# Mutating a minibinder against an Alteromonas YfiR family protein

The target is a YfiR family protein from Alteromonas.

Target sequence: MIKLPNAYAVKIAWITVVYCLLCSQAFAELPKIDKLKAAYMYNFTKFITWQSNESVPIVFCIHRNDELLSFFDALVKSREKDKISLVVSDSKDASYCHMTYLSASDELADSQVRNSVLITENNEMIGIAPVFRFYTENQKLRFEIDVARADELNIKISAKLLQVARIK

Starting binder sequence: DDDDDDDIDEKLAKFFVEMFAADFKAKFGDDNARPDFEFDEDDDTVTLYFYGDDTTYVYTYDLDDLFLLL

Here is the predicted structure of the unmutated complex.
Amino acid sequence: MIKLPNAYAVKIAWITVVYCLLCSQAFAELPKIDKLKAAYMYNFTKFITWQSNESVPIVFCIHRNDELLSFFDALVKSREKDKISLVVSDSKDASYCHMTYLSASDELADSQVRNSVLITENNEMIGIAPVFRFYTENQKLRFEIDVARADELNIKISAKLLQVARIK
Amino acid sequence: DDDDDDDIDEKLAKFFVEMFAADFKAKFGDDNARPDFEFDEDDDTVTLYFYGDDTTYVYTYDLDDLFLLL
């Protein structure tokens, strides 16, 4: 803790502090499971047909997770060739989100997500059923689709996506 | 399909291959848009086979890593 009084000790301590600061910044990485969730969520957007006359682009909101938001935005931009008009947004103003991802610990008022295609995990919130729910089975990421909820929101989900999901 | 959750990983591998058909075609040619693939349920890996003029390109991925290739 205590510094040495000579010039070499001061220089060594300064170099160590700088190195530690650089290392701490270099290790902020999104976990593999969250990257995989982002990939699945992008694929959900590819296999939904929106039957409403709502405006394009589709607004995809990610609540209070800046690392996931940034990763998903980069993923969407890397796939521009797929010709999906999709905008990634912070859910702070969630009144117009077409799709909303909530982590298991996140809460939003029902009015904020009532008309949104909700994607969540271990649904601790009561009131609004998600269309997509992530779960883990045999240490593998899976998802469940609530087709009745999708029908309430006037969307169609491709049979190709339904074939790889558990149907609620 | 309610009788076997173990089949879902193979269905996911097939879903991935079909999803990237345009990418495979662009990189490896029209005949490789739907590459031959094998799913190994013991290792949870997918092996893709692409055919060039005088060689076969073989790529093996963990199933979870396939979706990270987006």

All structures and outcomes here are computed predictions rather than measurements, and real binding may differ.

## D65S+L70A

D65S in helix 2 and L70A at the binder's C-terminus leave predicted binding essentially unchanged. Neither the starting design nor the mutant can be placed reliably on the target, so there are no contacts to compare. The starting sequence remains the working design.

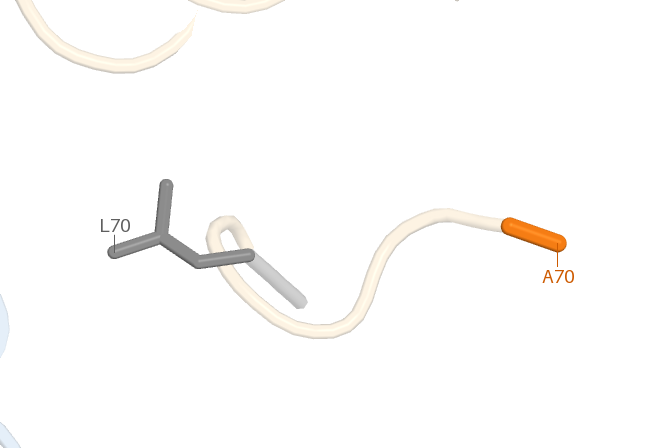
L70A, with no target residue near enough to draw; close-ups show old side chains in gray, new ones in orange and target residues in blue. Here and below, any dashes link polar atoms that lie close in one sampled model; the text goes by what most predictions agree on, which may be fewer bonds.

## D23R+A26L

With D23R+A26L, both in helix 1, predicted affinity is much higher. The binder now has a defined placement, in which its Arg23 forms a salt bridge with target Asp82 and lies against target Tyr19, making a hydrogen bond. Binder Leu26 only grazes target Lys81 and Asp82. The charge reversal plausibly suits Asp82 despite the target's nearby Lys46 and Arg79, although neither mutation is tested alone. Both enter the working design.

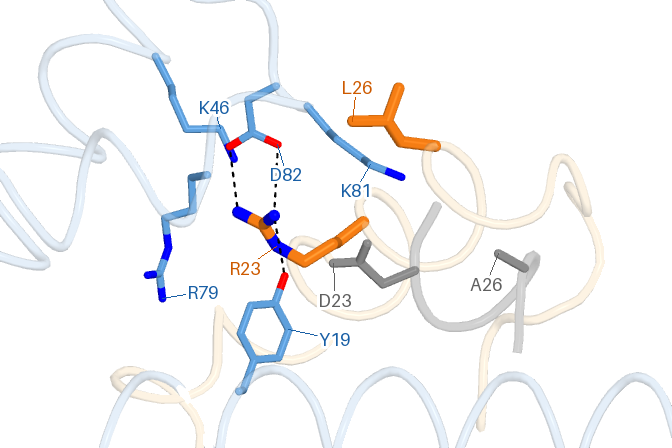
D23R+A26L beside target Tyr19, Lys46, Arg79, Lys81 and Asp82.

## R23D+F28Y+L69A

Predicted affinity decreases sharply with R23D+F28Y+L69A, and the binder's position becomes uncertain. Restoring Asp23 removes the partner of target Asp82. The other mutations alter binder Phe28, which rests against target Lys11 and Ile15, and binder Leu69, which meets target Tyr19. Any of the three could contribute, and none is kept.

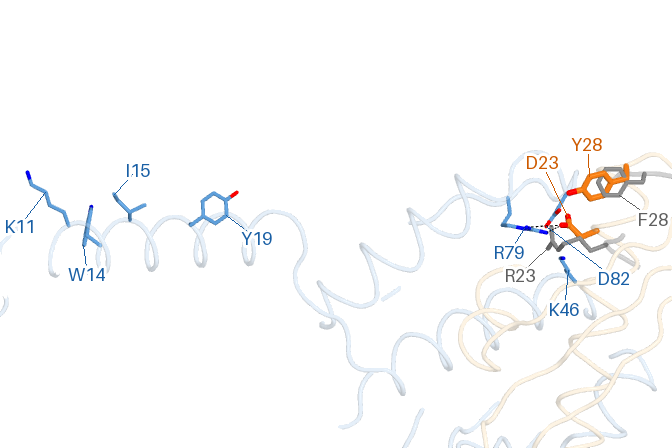
R23D and F28Y with target Lys11, Ile15, Tyr19 and Asp82.

## F28Y+L68A

The F28Y+L68A mutant is a far poorer predicted binder, with no dependable placement. In the working design, Leu68 of helix 2 nestles among target Lys32, Lys35 and Leu36, where the lysines' hydrocarbon stems can form a nonpolar surface with the leucine. Alanine is probably too short to cover it, though the hydroxyl added at binder position 28 may also matter.

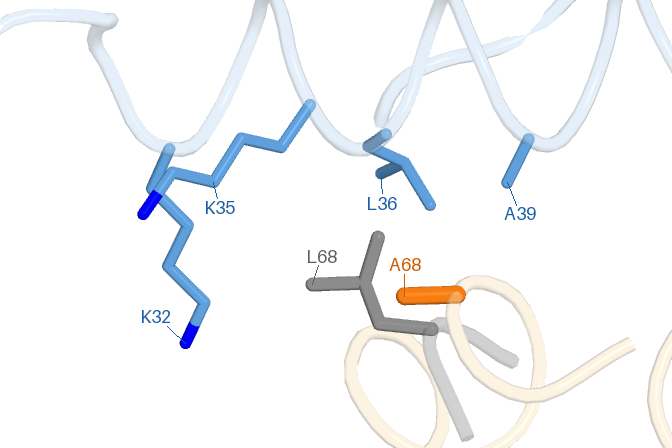
L68A facing target Lys32, Lys35, Leu36 and Ala39.

## D5H+F15S

Combining D5H in the N-terminal loop with F15S in helix 1 greatly reduces predicted binding. Before mutation, binder Asp5 hydrogen-bonds to target Asn138 near the like-charged Glu137, and binder Phe15 covers target Phe47, Lys160, Leu161 and Val164. A small, polar serine seems ill suited to this largely hydrophobic patch, which may be why no clear complex emerges.

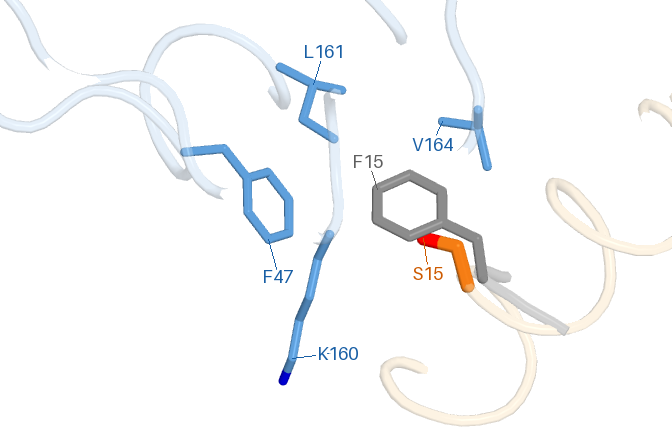
F15S opposite target Phe47, Lys160, Leu161 and Val164.

## F28H+D65S

For F28H+D65S, predicted affinity is much lower, and the binding mode is unresolved. Histidine is more polar than the ring that meets target Lys11 and Ile15, while serine cannot keep the salt bridge from binder Asp65 to target Lys32. The two effects cannot be separated, and the working design stands.

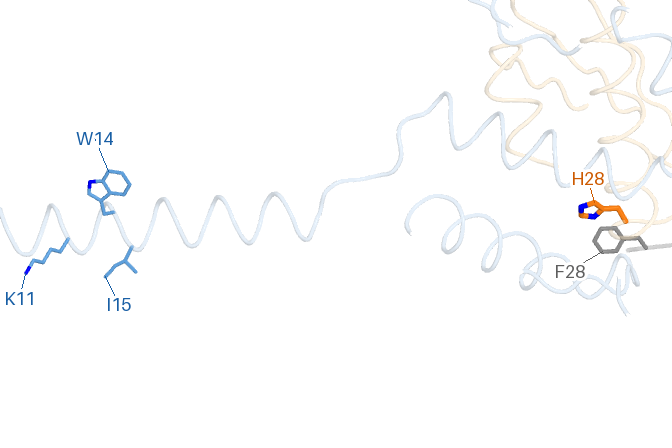
F28H near target Lys11, Trp14 and Ile15.

## F15L+T45V

Predicted binding is improved by F15L+T45V. Binder Leu15 retains only target Val164 from the patch that phenylalanine covers, and position 45, in strand 2, has no persistent contact before or after. The binder also shifts: its Phe24 leaves target Tyr8 and Lys11, and its Phe28 leaves Lys11. These losses do not explain the gain, though a smaller nonpolar residue may let helix 1 settle differently. Both mutations are carried forward.

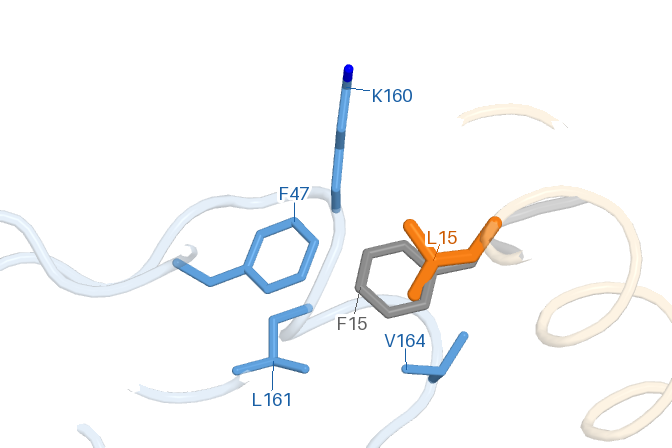
F15L with target Phe47, Lys160, Leu161 and Val164.

## D9N+F67V

D9N+F67V makes a much poorer predicted binder than the new working design. In helix 1, Asp9 forms salt bridges with target Lys140 and Arg142, whereas neutral Asn9 offers only a hydrogen bond to Arg142. In helix 2, Phe67 spans target Ala39, Tyr40 and Asn43, whereas the shorter valine reaches only Tyr40. The binder moves, and either loss could be responsible.

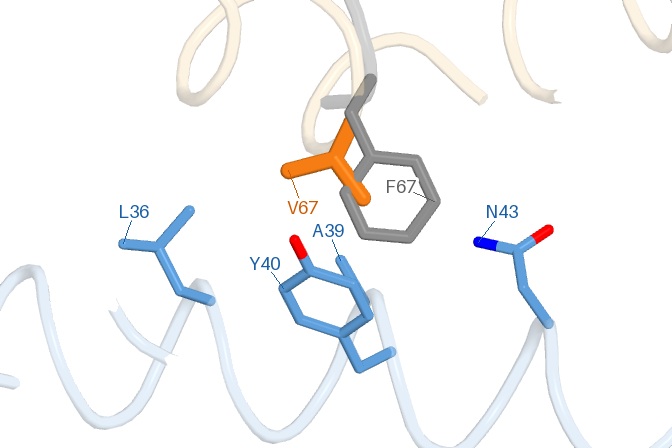
F67V against target Leu36, Ala39, Tyr40 and Asn43.

## L15W+L26Y+D64F

With L15W+L26Y+D64F, predicted affinity decreases steeply, and the binder has no reliable position. In the working design, Leu15 touches target Val164, Asp64 touches target Leu36, and Leu26 has no lasting partner. Bulky rings at binder positions 15 and 64 may crowd the interface.

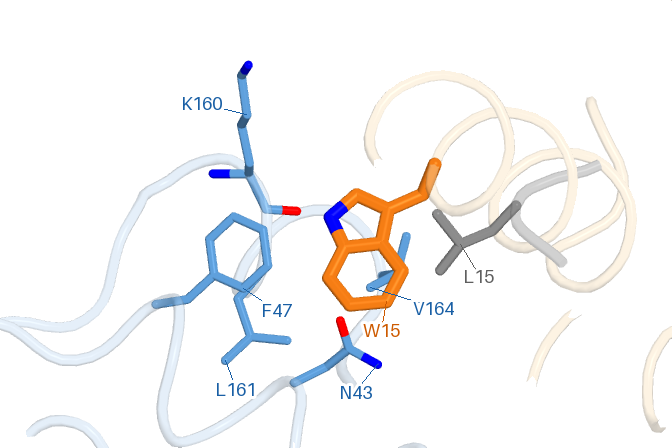
L15W among target Asn43, Phe47, Lys160, Leu161 and Val164.

## L12W+L26Y+D31L

Predicted binding is greatly reduced for L12W+L26Y+D31L, leaving the complex ill defined. Of the binder residues replaced, only Leu12 in helix 1 consistently meets the target, at Val164. Tryptophan may be too large there, but L26Y is shared with the previous mutant and cannot be excluded.

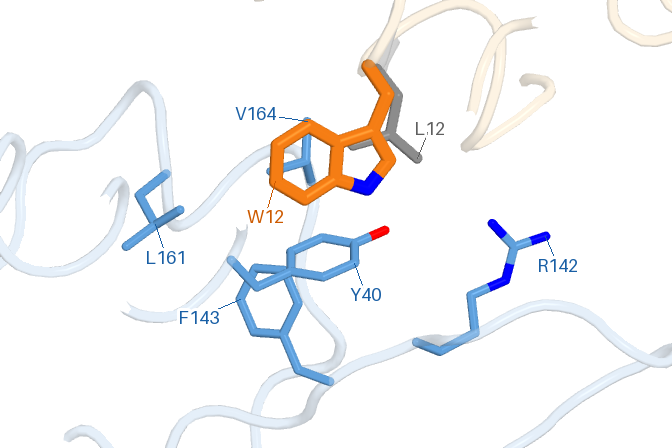
L12W near target Tyr40, Arg142, Phe143, Leu161 and Val164.

## L26M+Y57V

L26M in helix 1 and Y57V in strand 3 leave predicted affinity about the same. The binder shifts, but neither position steadily engages the target with either side chain, which probably explains the tolerance. The mutations are not adopted.

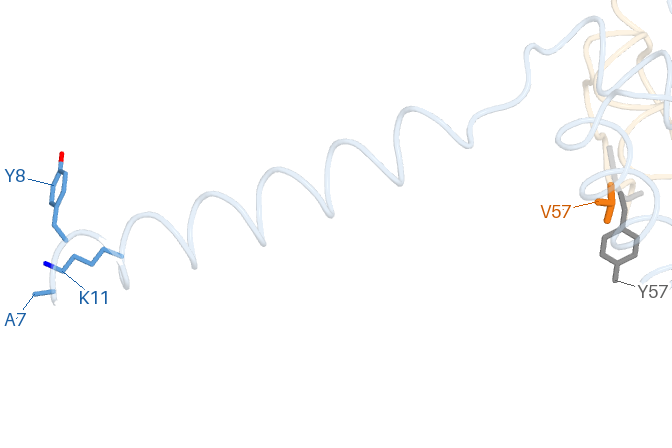
Y57V with target Ala7, Tyr8 and Lys11.

## K11H+E18I+M19Q

The helix 1 mutant K11H+E18I+M19Q has far lower predicted affinity and cannot be positioned with confidence. Isoleucine removes the charge that pairs binder Glu18 with target Lys160, and glutamine puts a polar amide where binder Met19 meets target Phe47. Both seem likelier causes than the loss of binder Lys11, which only brushes target Gln163 and Val164.

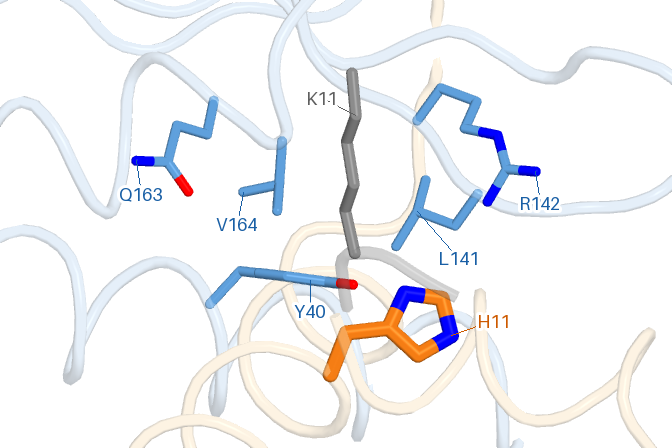
K11H near target Arg142, Gln163 and Val164.

## F28A+D65W

F28A+D65W strongly reduces predicted binding. Binder position 28 now has no regular contact as either residue. Binder Trp65 lies along target Lys32 and Lys35, replacing the salt bridge to Lys32. As the binder shifts, its Leu68 trades target Lys35 and Leu36 for Ala39, which its Phe67 loses. The new ring apparently fails to compensate for the missing charge pair and the disturbed seating of helix 2.

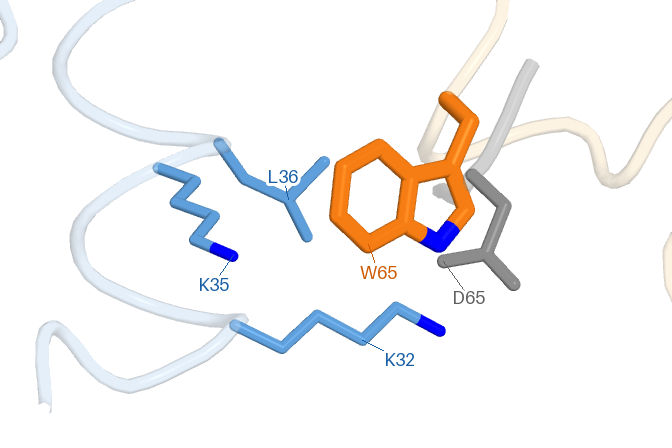
D65W beside target Lys32, Lys35 and Leu36.

## F16W+N32S

Predicted affinity is lower with F16W+N32S. Either aromatic residue at position 16 of helix 1 contacts target Tyr40, and binder loop position 32 has no stable partner in either form. The binder moves, perhaps to accommodate the larger ring, but the contacts offer no clear explanation.

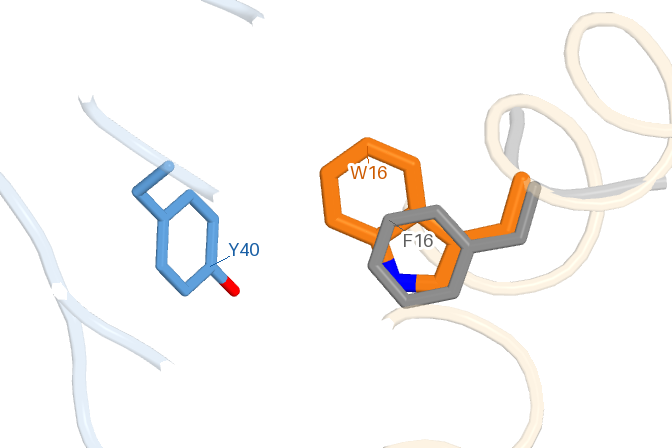
F16W against target Tyr40.

## F24Q+D62F+L70D

A far poorer predicted binder results from F24Q+D62F+L70D, and its placement is uncertain. Replacing Asp62 in strand 3 removes another salt bridge to target Lys32, a plausible cost. The other changes are harder to judge: in the working design, Phe24 no longer holds a contact, and Leu70 hydrogen-bonds to target Arg79 through its backbone.

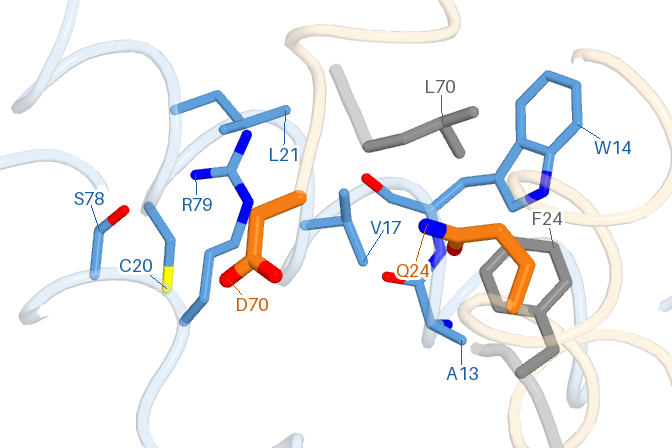
L70D and F24Q with target Trp14, Val17, Leu21, Ser78 and Arg79.

## D9N+M19L+L70A

With D9N+M19L+L70A, predicted affinity increases. Binder position 9 again exchanges salt bridges with target Lys140 and Arg142 for a hydrogen bond to Arg142. Where binder Met19 rests on target Phe47, leucine merely skims Asn43, Lys46 and Phe47. Binder Ala70 stays just within reach of target Arg79, without the earlier backbone hydrogen bond.

The binder shifts, and these lighter contacts do not account for the gain. Since D9N is tolerated here, F67V is the likelier liability in D9N+F67V. D9N, M19L and L70A all join the working design.

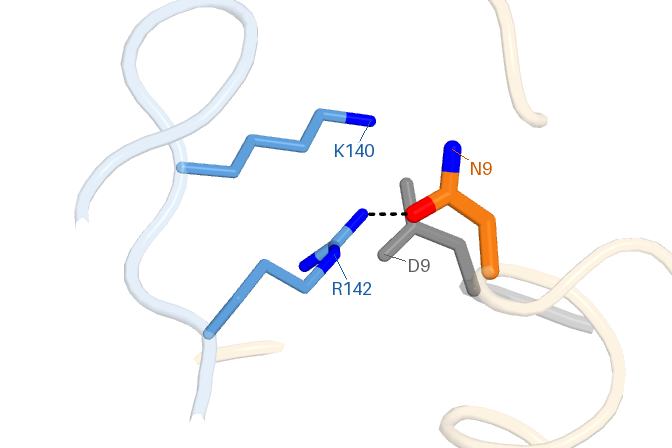
D9N beside target Lys140 and Arg142.

## D64E+L68I

The helix 2 pair D64E+L68I gives much lower predicted affinity. Binder Glu64 still touches target Leu36 and gains a salt bridge to target Lys32, while binder Asp62 loses its own. Binder Ile68 keeps leucine's partners, and the binder's Leu69 backbone gains a hydrogen bond to target Arg79. Competition for Lys32 or the weaker helix preference of β-branched isoleucine may contribute, but the contacts hardly explain so large a drop. Neither mutation is kept.

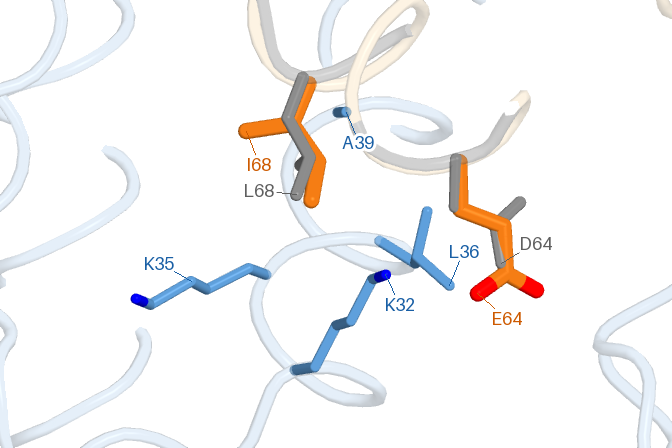
D64E+L68I with target Lys32, Lys35, Leu36 and Ala39.

## D9N+F15L+M19L+D23R+A26L+T45V+L70A

The working design with these mutations is the best overall, with a confidently modelled interface and far higher predicted affinity than the start.

Final binder sequence: DDDDDDDINEKLAKLFVELFAARFKLKFGDDNARPDFEFDEDDDVVTLYFYGDDTTYVYTYDLDDLFLLA

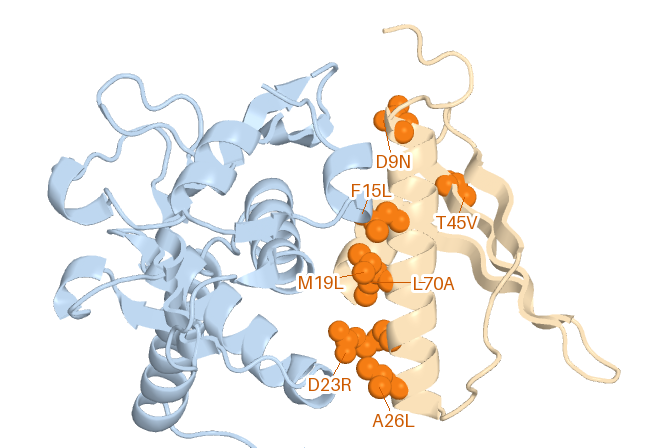
The final complex, with the target pale blue, the binder pale orange and side chains that differ from the start as orange spheres.

The predictions favor a binder that presents nonpolar side chains from both helices. On helix 1, Ile8, Leu12 and Leu15 gather around target Val164, and Phe16 meets target Tyr40. On helix 2, Phe67 covers target Ala39, Tyr40 and Asn43, while Leu68 fits against target Lys32, Lys35 and Leu36.

Around this core, they favor complementary charges: binder Asp62 and Asp65 for target Lys32, binder Glu18 for target Lys160, binder Asp44 for target Lys140, and binder Arg23 for target Asp82. A neutral hydrogen-bonding residue at binder position 9 appears sufficient for target Arg142.

Because the mutations come in groups, what to avoid is an inference. The predictions disfavor binders with tryptophan at 12, 15 or 16, polar residues at 15 or 19, smaller side chains at 67 or 68, or loss of the charges at 18, 23, 62 or 65. Near target Lys32 and Leu36, even a conservative pair of mutations can greatly lower predicted affinity.